The target is a bacterial DUF3168 domain-containing protein, or possibly one domain of it.

Target sequence: MEGTISDALEKVREALEGSGGLAESLEALRASYPIPLTDWQETRVEIARAPAEMEEKSRTLKYPRYSIAVEKIQNGRDERFRRFSGTLKVAVEIRVSQDRLDGITESLYWHVDAVRDVIERKAGCLSEGLVLTGEYEVQVEGVKKGGLNFLQSAKVVCPVLMSRR

Starting binder sequence: SFLFDQIAKNFKDDDSDYEKVVEIAREVLSGKGKASKENIKILEKMIKKLEKKLEDGTSPDPDLTDDNILLLRALLEIAQN

Predicted complex (target, then binder):
């Protein structure tokens, strides 16, 4: 078991993409709501490596898009029997795009709710020395217009407790 | 959630302190929200007890003890918010 940031991000990605993850949460939301959720293509989660703006300009993109990155690392240093004990603030970013303004924010909220559902259900040990608390904070950005399409994003920021002996 | 299942599994020994921790976890994680000040102190005392075992080298399974500390810290964070 590694106490690396990269390993922690992979475990979060697996929690979102894997069994009991986003696909299951989206199906449950579709079943619970009387208004059809806009179709989604994939629940693939990317680990962010470059500024999203640069990536978007260089490729044909599918929406919705989910990506994760670490926003903040807090080292506890209170425990001299460990090499590291602290908290990672992992942001799950969701982006939606469509050619109509009507409904874009509702579509975004449905995907945010799916991410929230996974975080709540999978709270606990993701692996040895890595615990998802099940808490989160949601940050919703305003709608942007990029040519003929509208874009909107949100972040679900969740604490992950990490310990390395 | 996995959190309750893991706490219940890891603190299942016939120990009154463990039984109380599991009961607190059931109450907090079943949606009742914040825990009483007394229950918060119970969780904090258990965390300190486990940390002492790691510090003193008396834990029979230090990796499991460390995971249990992390689980209780997650529970404590939820119980206080």
């Amino acid at each position: 078991m590694e106490g690396t940031i990269s390993d922690a991000l992979e475990k979060v990605r697996e929690a979102l993409e894997g069994s009991g993850g986003l696909a299951e949460s989206l199906e449950a939301l579709r079943a619970s709501y009387p208004i059809p959720l806009t179709d989604w293509q994939e629940t693939r989660v990317e680990i962010a490596r470059a500024p999203a703006e640069m990536e978007e300009k260089s490729r044909t993109l599918k929406y919705p898009r989910y990506s994760i990155a670490v926003e903040k690392i807090q080292n506890g240093r209170d425990e001299r029997f460990r090499r590291f004990s602290g908290t990672l603030k992992v942001a799950v970013e969701i982006r939606v795009s469509q050619d109509r303004l009507d409904g874009i924010t509702e579509s975004l909220y449905w995907h945010v709710d799916a991410v929230r559902d996974v975080i709540e259900r999978k709270a606990g040990c993701l692996s040895e020395g890595l615990v998802l608390t099940g808490e989160y904070e949601v940050q919703v950005e305003g709608v942007k217009k990029g040519g003929l399409n509208f874009l909107q994003s949100a972040k679900v920021v969740c604490p992950v407790l990490m310990s390395r002996r | 959630s996995f959190l309750f299942d893991q706490i219940a599994k890891n603190f299942k020994d016939d120990d009154s302190d463990y039984e109380k921790v599991v009961e607190i976890a059931r109450e907090v994680l079943s949606g009742k929200g914040k825990a009483s000040k007394e229950n918060i102190k119970i969780l904090e005392k258990m965390i300190k007890k486990l940390e002492k075992k790691l510090e003193d080298g008396t834990s029979p399974d230090p990796d499991l003890t460390d995971d249990n500390i992390l689980l209780l810290r997650a529970l404590l964070e939820i119980a206080q918010n």

All structures and outcomes here were computed rather than measured, and real binding may differ.

Trial 1 combined D63->S and D67->H, and predicted binding was weaker than that of the starting design. Both positions lay on binder helix 4. D63 had formed a salt bridge with target R165, while D67 had rested against target C125 and E128 and hydrogen-bonded to the backbone of G129. The variant could not be placed reliably on the target. Losing the salt bridge or adding a bulky ring may have hurt, but the effects could not be separated.

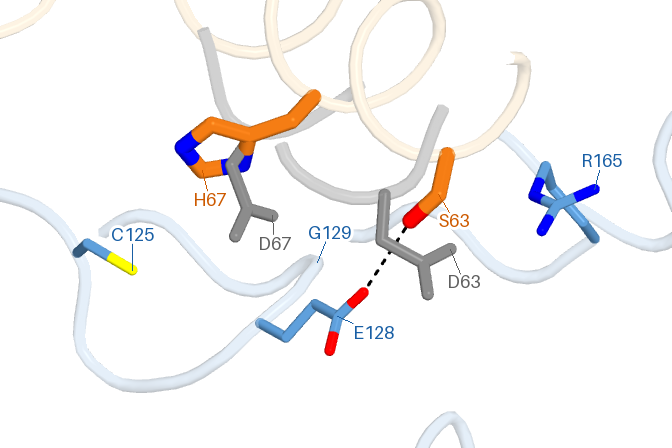
D63->S and D67->H near target C125, E128, G129 and R165, with old side chains gray, new ones orange and target residues blue. Here and below, any dashes link polar atoms that lie close in one sampled model; the text follows the consensus of the predictions, so the two can differ.

Trial 2 paired S1->T with E55->D, and predicted affinity went down. Binder S1 had only grazed the target, whereas E55, on helix 3, had made a salt bridge with target R80. A shorter acid might have fallen short of that arginine, but with no dependable model of the complex, neither swap could be singled out. The starting binder remained the working design.

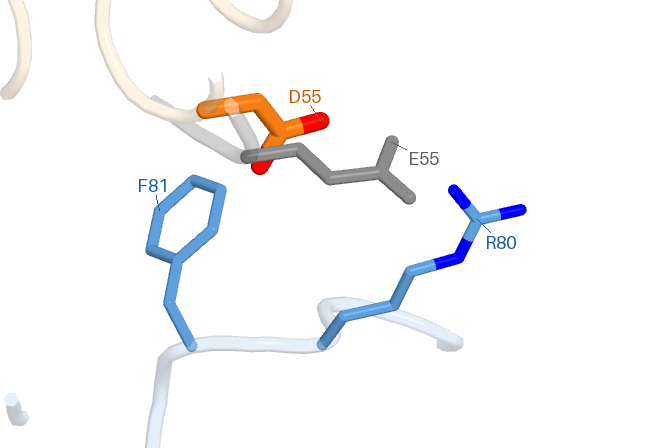
E55->D beside target R80 and F81.

Trial 3 applied D66->Q alone, which was expected to weaken binding. From helix 4, D66 had formed a salt bridge with target R82, hydrogen-bonded to S163 and leaned on R165. Glutamine left the binder's position uncertain and was dropped. A short, negative side chain probably suited this spot between arginines better than a longer, neutral one.

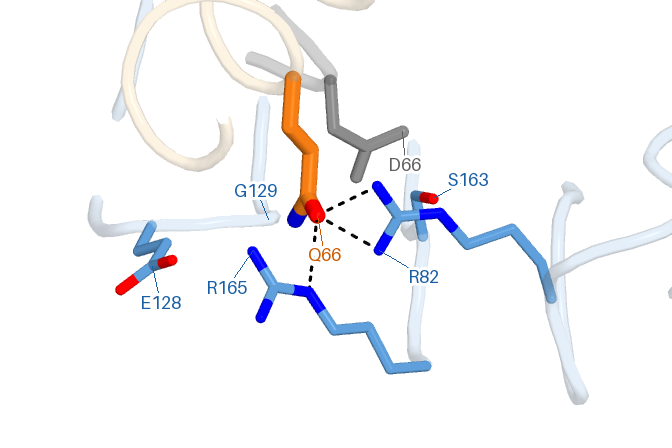
D66->Q among target R82, E128, G129, S163 and R165.

In trial 4, with F2->W and E77->R, the binder's modelled hold on the target loosened. F2, on helix 1, had made backbone hydrogen bonds with target R121 and A123 and lain against K122. E77, on helix 4, had sat near the like charge of target E135. No trustworthy arrangement emerged to show what either new side chain did, and the pair was set aside.

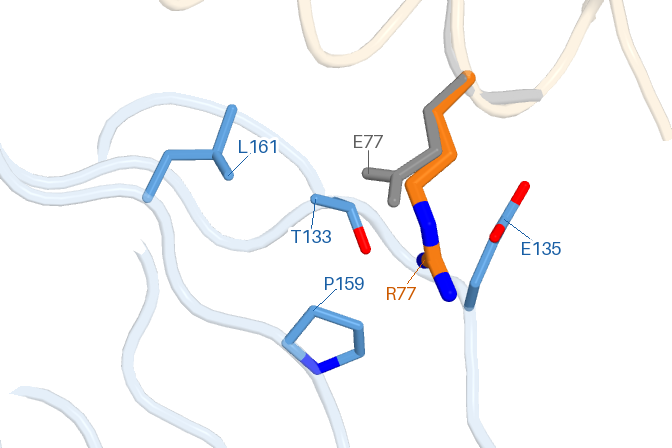
E77->R near target T133, E135, P159 and L161, with the variant laid onto the earlier design's pose.

Trial 5 made the swap D67->N, and the interface was predicted to bind better. Asparagine kept the hydrogen bond to the backbone of target G129, although packing against C125 and E128 disappeared, as did binder L71's contact with C125. The likely benefit was the removal of a negative charge beside target E128 with little change in size. N67 entered the working design.

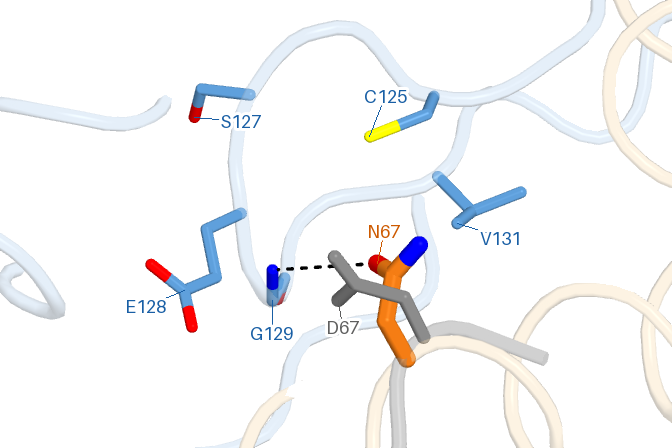
D67->N with target C125, S127, E128, G129 and V131.

Trial 6 introduced E51->Q on helix 3, and the target was expected to find the binder about as tight a partner as before. The glutamate had lain against target F81, whereas the glutamine hydrogen-bonded to target E79 and R82. One kind of contact seemingly paid for the other, and the swap was not kept.

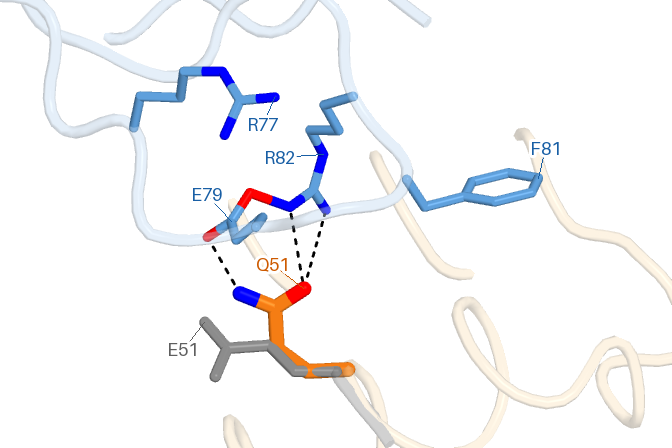
E51->Q near target R77, E79, F81 and R82.

Trial 7 tested I78->N, whose computed binding was stronger than that of the working design. At the end of helix 4, isoleucine had simply rested on target E135. Asparagine kept that contact and added a hydrogen bond to the backbone of target T133, suggesting that this strand offered a polar partner that a hydrocarbon could not use. N78 was carried forward, even though binder E51 now sat near the like charge of target D78.

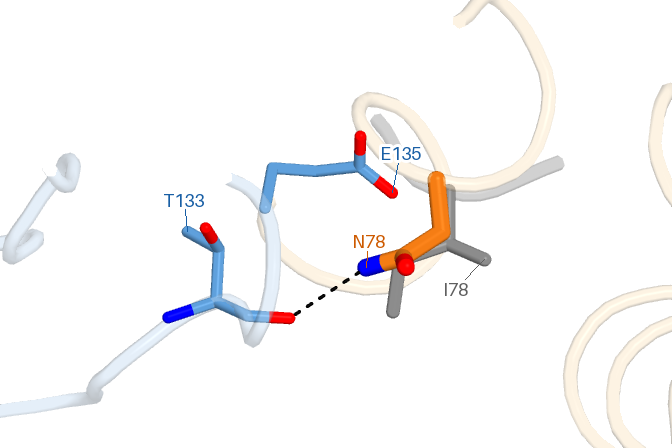
I78->N beside target T133 and E135.

In trial 8, predicted affinity for the D5->A variant stayed about the same. Neither side chain made lasting contact with the target from this position on helix 1, which probably explained the indifference. The working design kept D5.

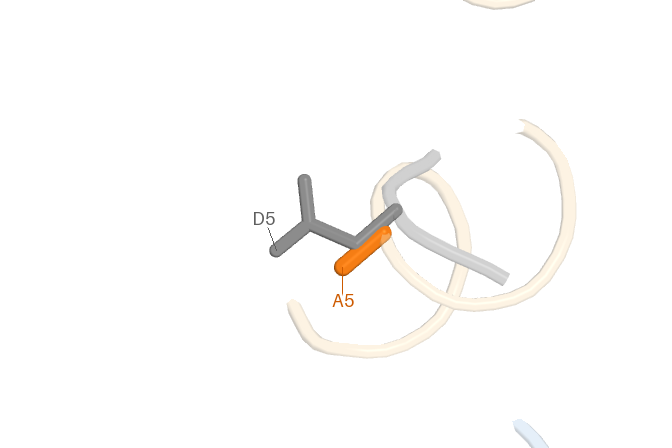
D5->A, with no target residue close enough to be drawn.

Trial 9 applied F2->Q and E51->D together, and binding was expected to strengthen greatly. Q2 no longer lay against target K122, but it kept the backbone hydrogen bond with A123 and restored the one with R121, which had lapsed in the working design. D51 stayed against target F81 and exchanged an unfavorable approach to target D78 for a salt bridge with R82. Better backbone pairing and a better placed charge were both plausible causes, so neither swap could take sole credit. Both were kept.

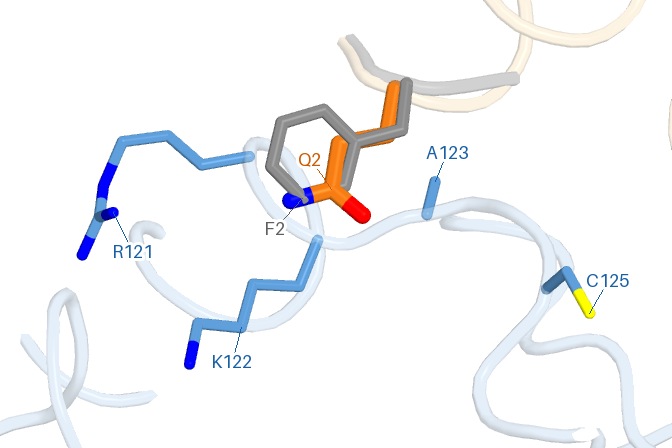
F2->Q alongside target R121, K122, A123 and C125.

In trial 10, with L71->K, the predicted hold loosened sharply. Leucine had packed from helix 4 onto target V131, while lysine lost that contact and only brushed C125. A charged side chain was probably a poor match for this nonpolar patch, and L71 stayed.

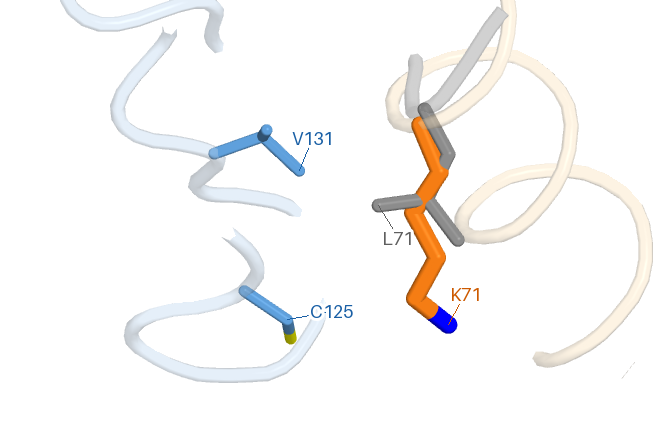
L71->K near target C125 and V131.

Trial 11 tried E77->R on its own, and the modelled interface bound better. Glutamate had scarcely reached the target. Arginine formed a salt bridge with target E135 and lay against P159 and L161, apparently using both its charge and its long stem. Elsewhere, binder Q2, N67 and I69 gained contacts, while L54 and N78 lost some. R77 joined the working design. The loss in trial 4 may therefore have come from F2->W, although the rest of the binder had also changed since then.

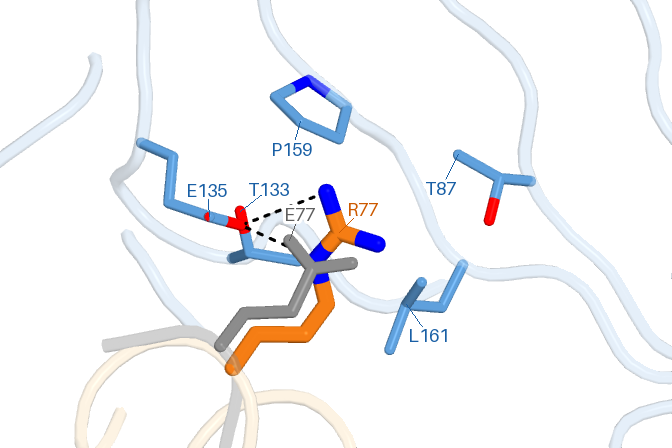
E77->R with target T87, T133, E135, P159 and L161.

Trial 12 introduced A74->Y, which was predicted to make the binder a far looser partner. Alanine had sat against target T133 from helix 4. Tyrosine touched T133 too, reached L161 and hydrogen-bonded to E135, and binder L3 and N67 also picked up contacts. However, binder Q2 lost its backbone bonds with target R121 and A123 and its contact with K122. The large ring seemed to have shifted the binder, buying local contacts at the expense of helix 1. A74 was retained.

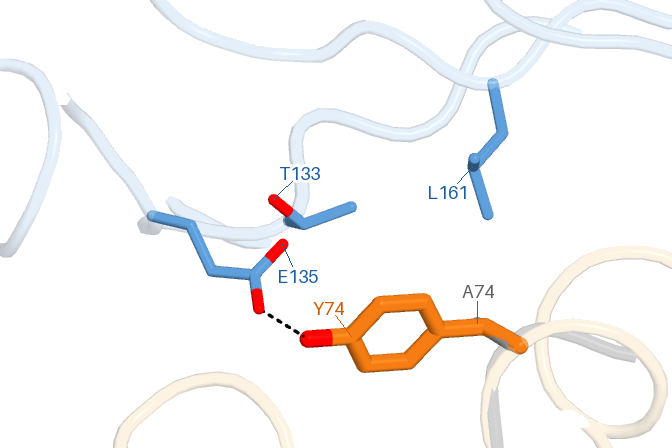
A74->Y near target T133, E135 and L161, with the old binder laid onto the new pose.

Trial 13 examined I47->G on helix 3, and its computed binding was weaker than that of the working design. Isoleucine had only skimmed target E79, and glycine made no steady contact. Binder R73 also lost its hydrogen bond to the backbone of target D78. With so little direct contact at stake, glycine may instead have unsettled the helix or the binder's own packing. I47 stayed.

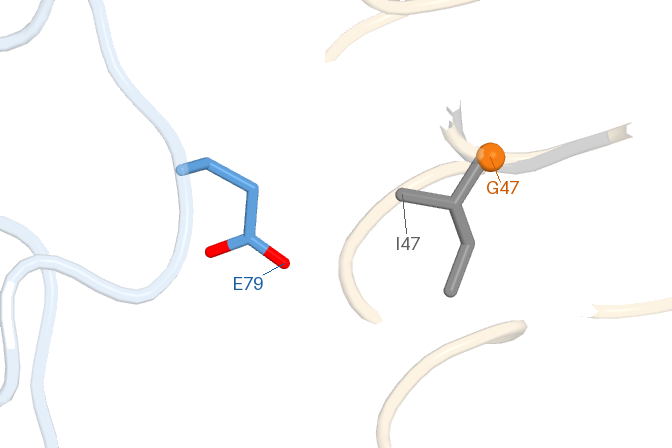
I47->G near target E79.

In trial 14, predicted affinity for R73->K was essentially unchanged. From helix 4, arginine had lain against target D78 and E79, bonding to the backbone of the former and forming a salt bridge with the latter. Lysine gave these up and only grazed target S85 and L161, while binder I69 left E79. Binder D51 and L54 settled against target F81, perhaps in compensation. R73 remained, though its contacts appeared dispensable.

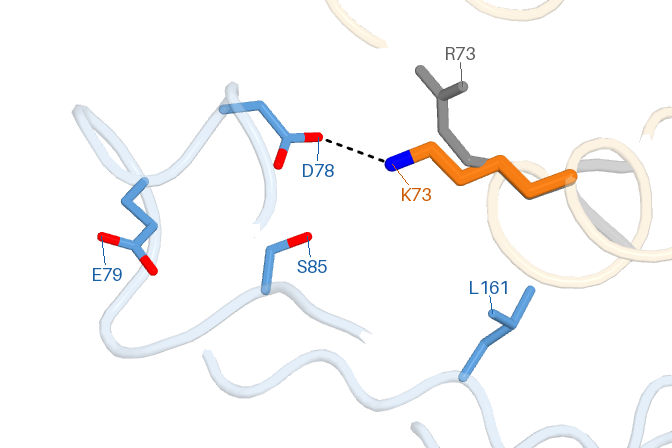
R73->K among target D78, E79, S85 and L161.

Trial 15 applied L3->M and P62->Y, and binding was expected to persist at about the same strength. On helix 1, methionine preserved leucine's contacts with target A123 and G124 and extended to T133. On helix 4, tyrosine rested on target R165, which proline had hardly reached, but binder D66 lost its contact there. Binder Q2 also traded its bond with target A123 for bonds to the backbone of K122 and C125. Gains and losses apparently balanced, and neither swap was kept.

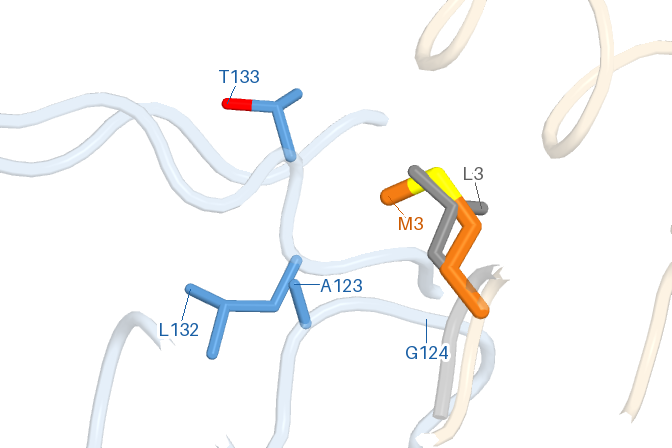
L3->M near target A123, G124, L132 and T133.

The best design overall was the one from trial 11, carrying F2->Q, E51->D, D67->N, E77->R and I78->N. It was predicted to bind far better than the starting design, with a confidently modelled interface.

Final binder sequence: SQLFDQIAKNFKDDDSDYEKVVEIAREVLSGKGKASKENIKILEKMIKKLDKKLEDGTSPDPDLTDNNILLLRALLRNAQN

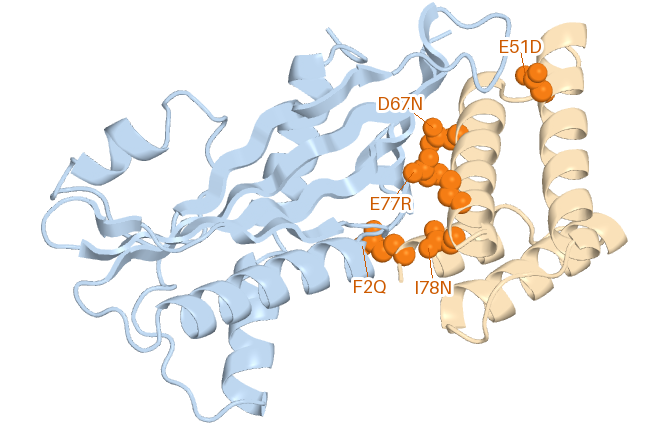
The whole final complex, with the target pale blue, the binder pale orange and side chains that differ from the start as orange spheres.

The predictions favored a binder whose helix 1 followed the target from R121 to C125, with Q2 and L3 pairing backbone to backbone and Q6 bonding to target C125. Along helix 4, they favored nonpolar side chains over target V131, supplied by L70 and L71, and a small residue at position 74 against target T133. Neutral amides suited positions 67 and 78, where they could bond to the backbone of target G129 and T133.

Around this center, the favored charges complemented the target's. Binder D66 bridged to target R82, as did D51, which had arrived together with Q2, and binder D63 bridged to target R165. Arginine at position 77 met target E135 while covering P159 and L161. Positions 5 and 73 tolerated the swaps tried. The predictions argued against glutamine in place of D66, an acid at 67 or 77, lysine at 71, a bulky ring at 74 and glycine at 47, and against extra contacts that came at the cost of helix 1's backbone pairing.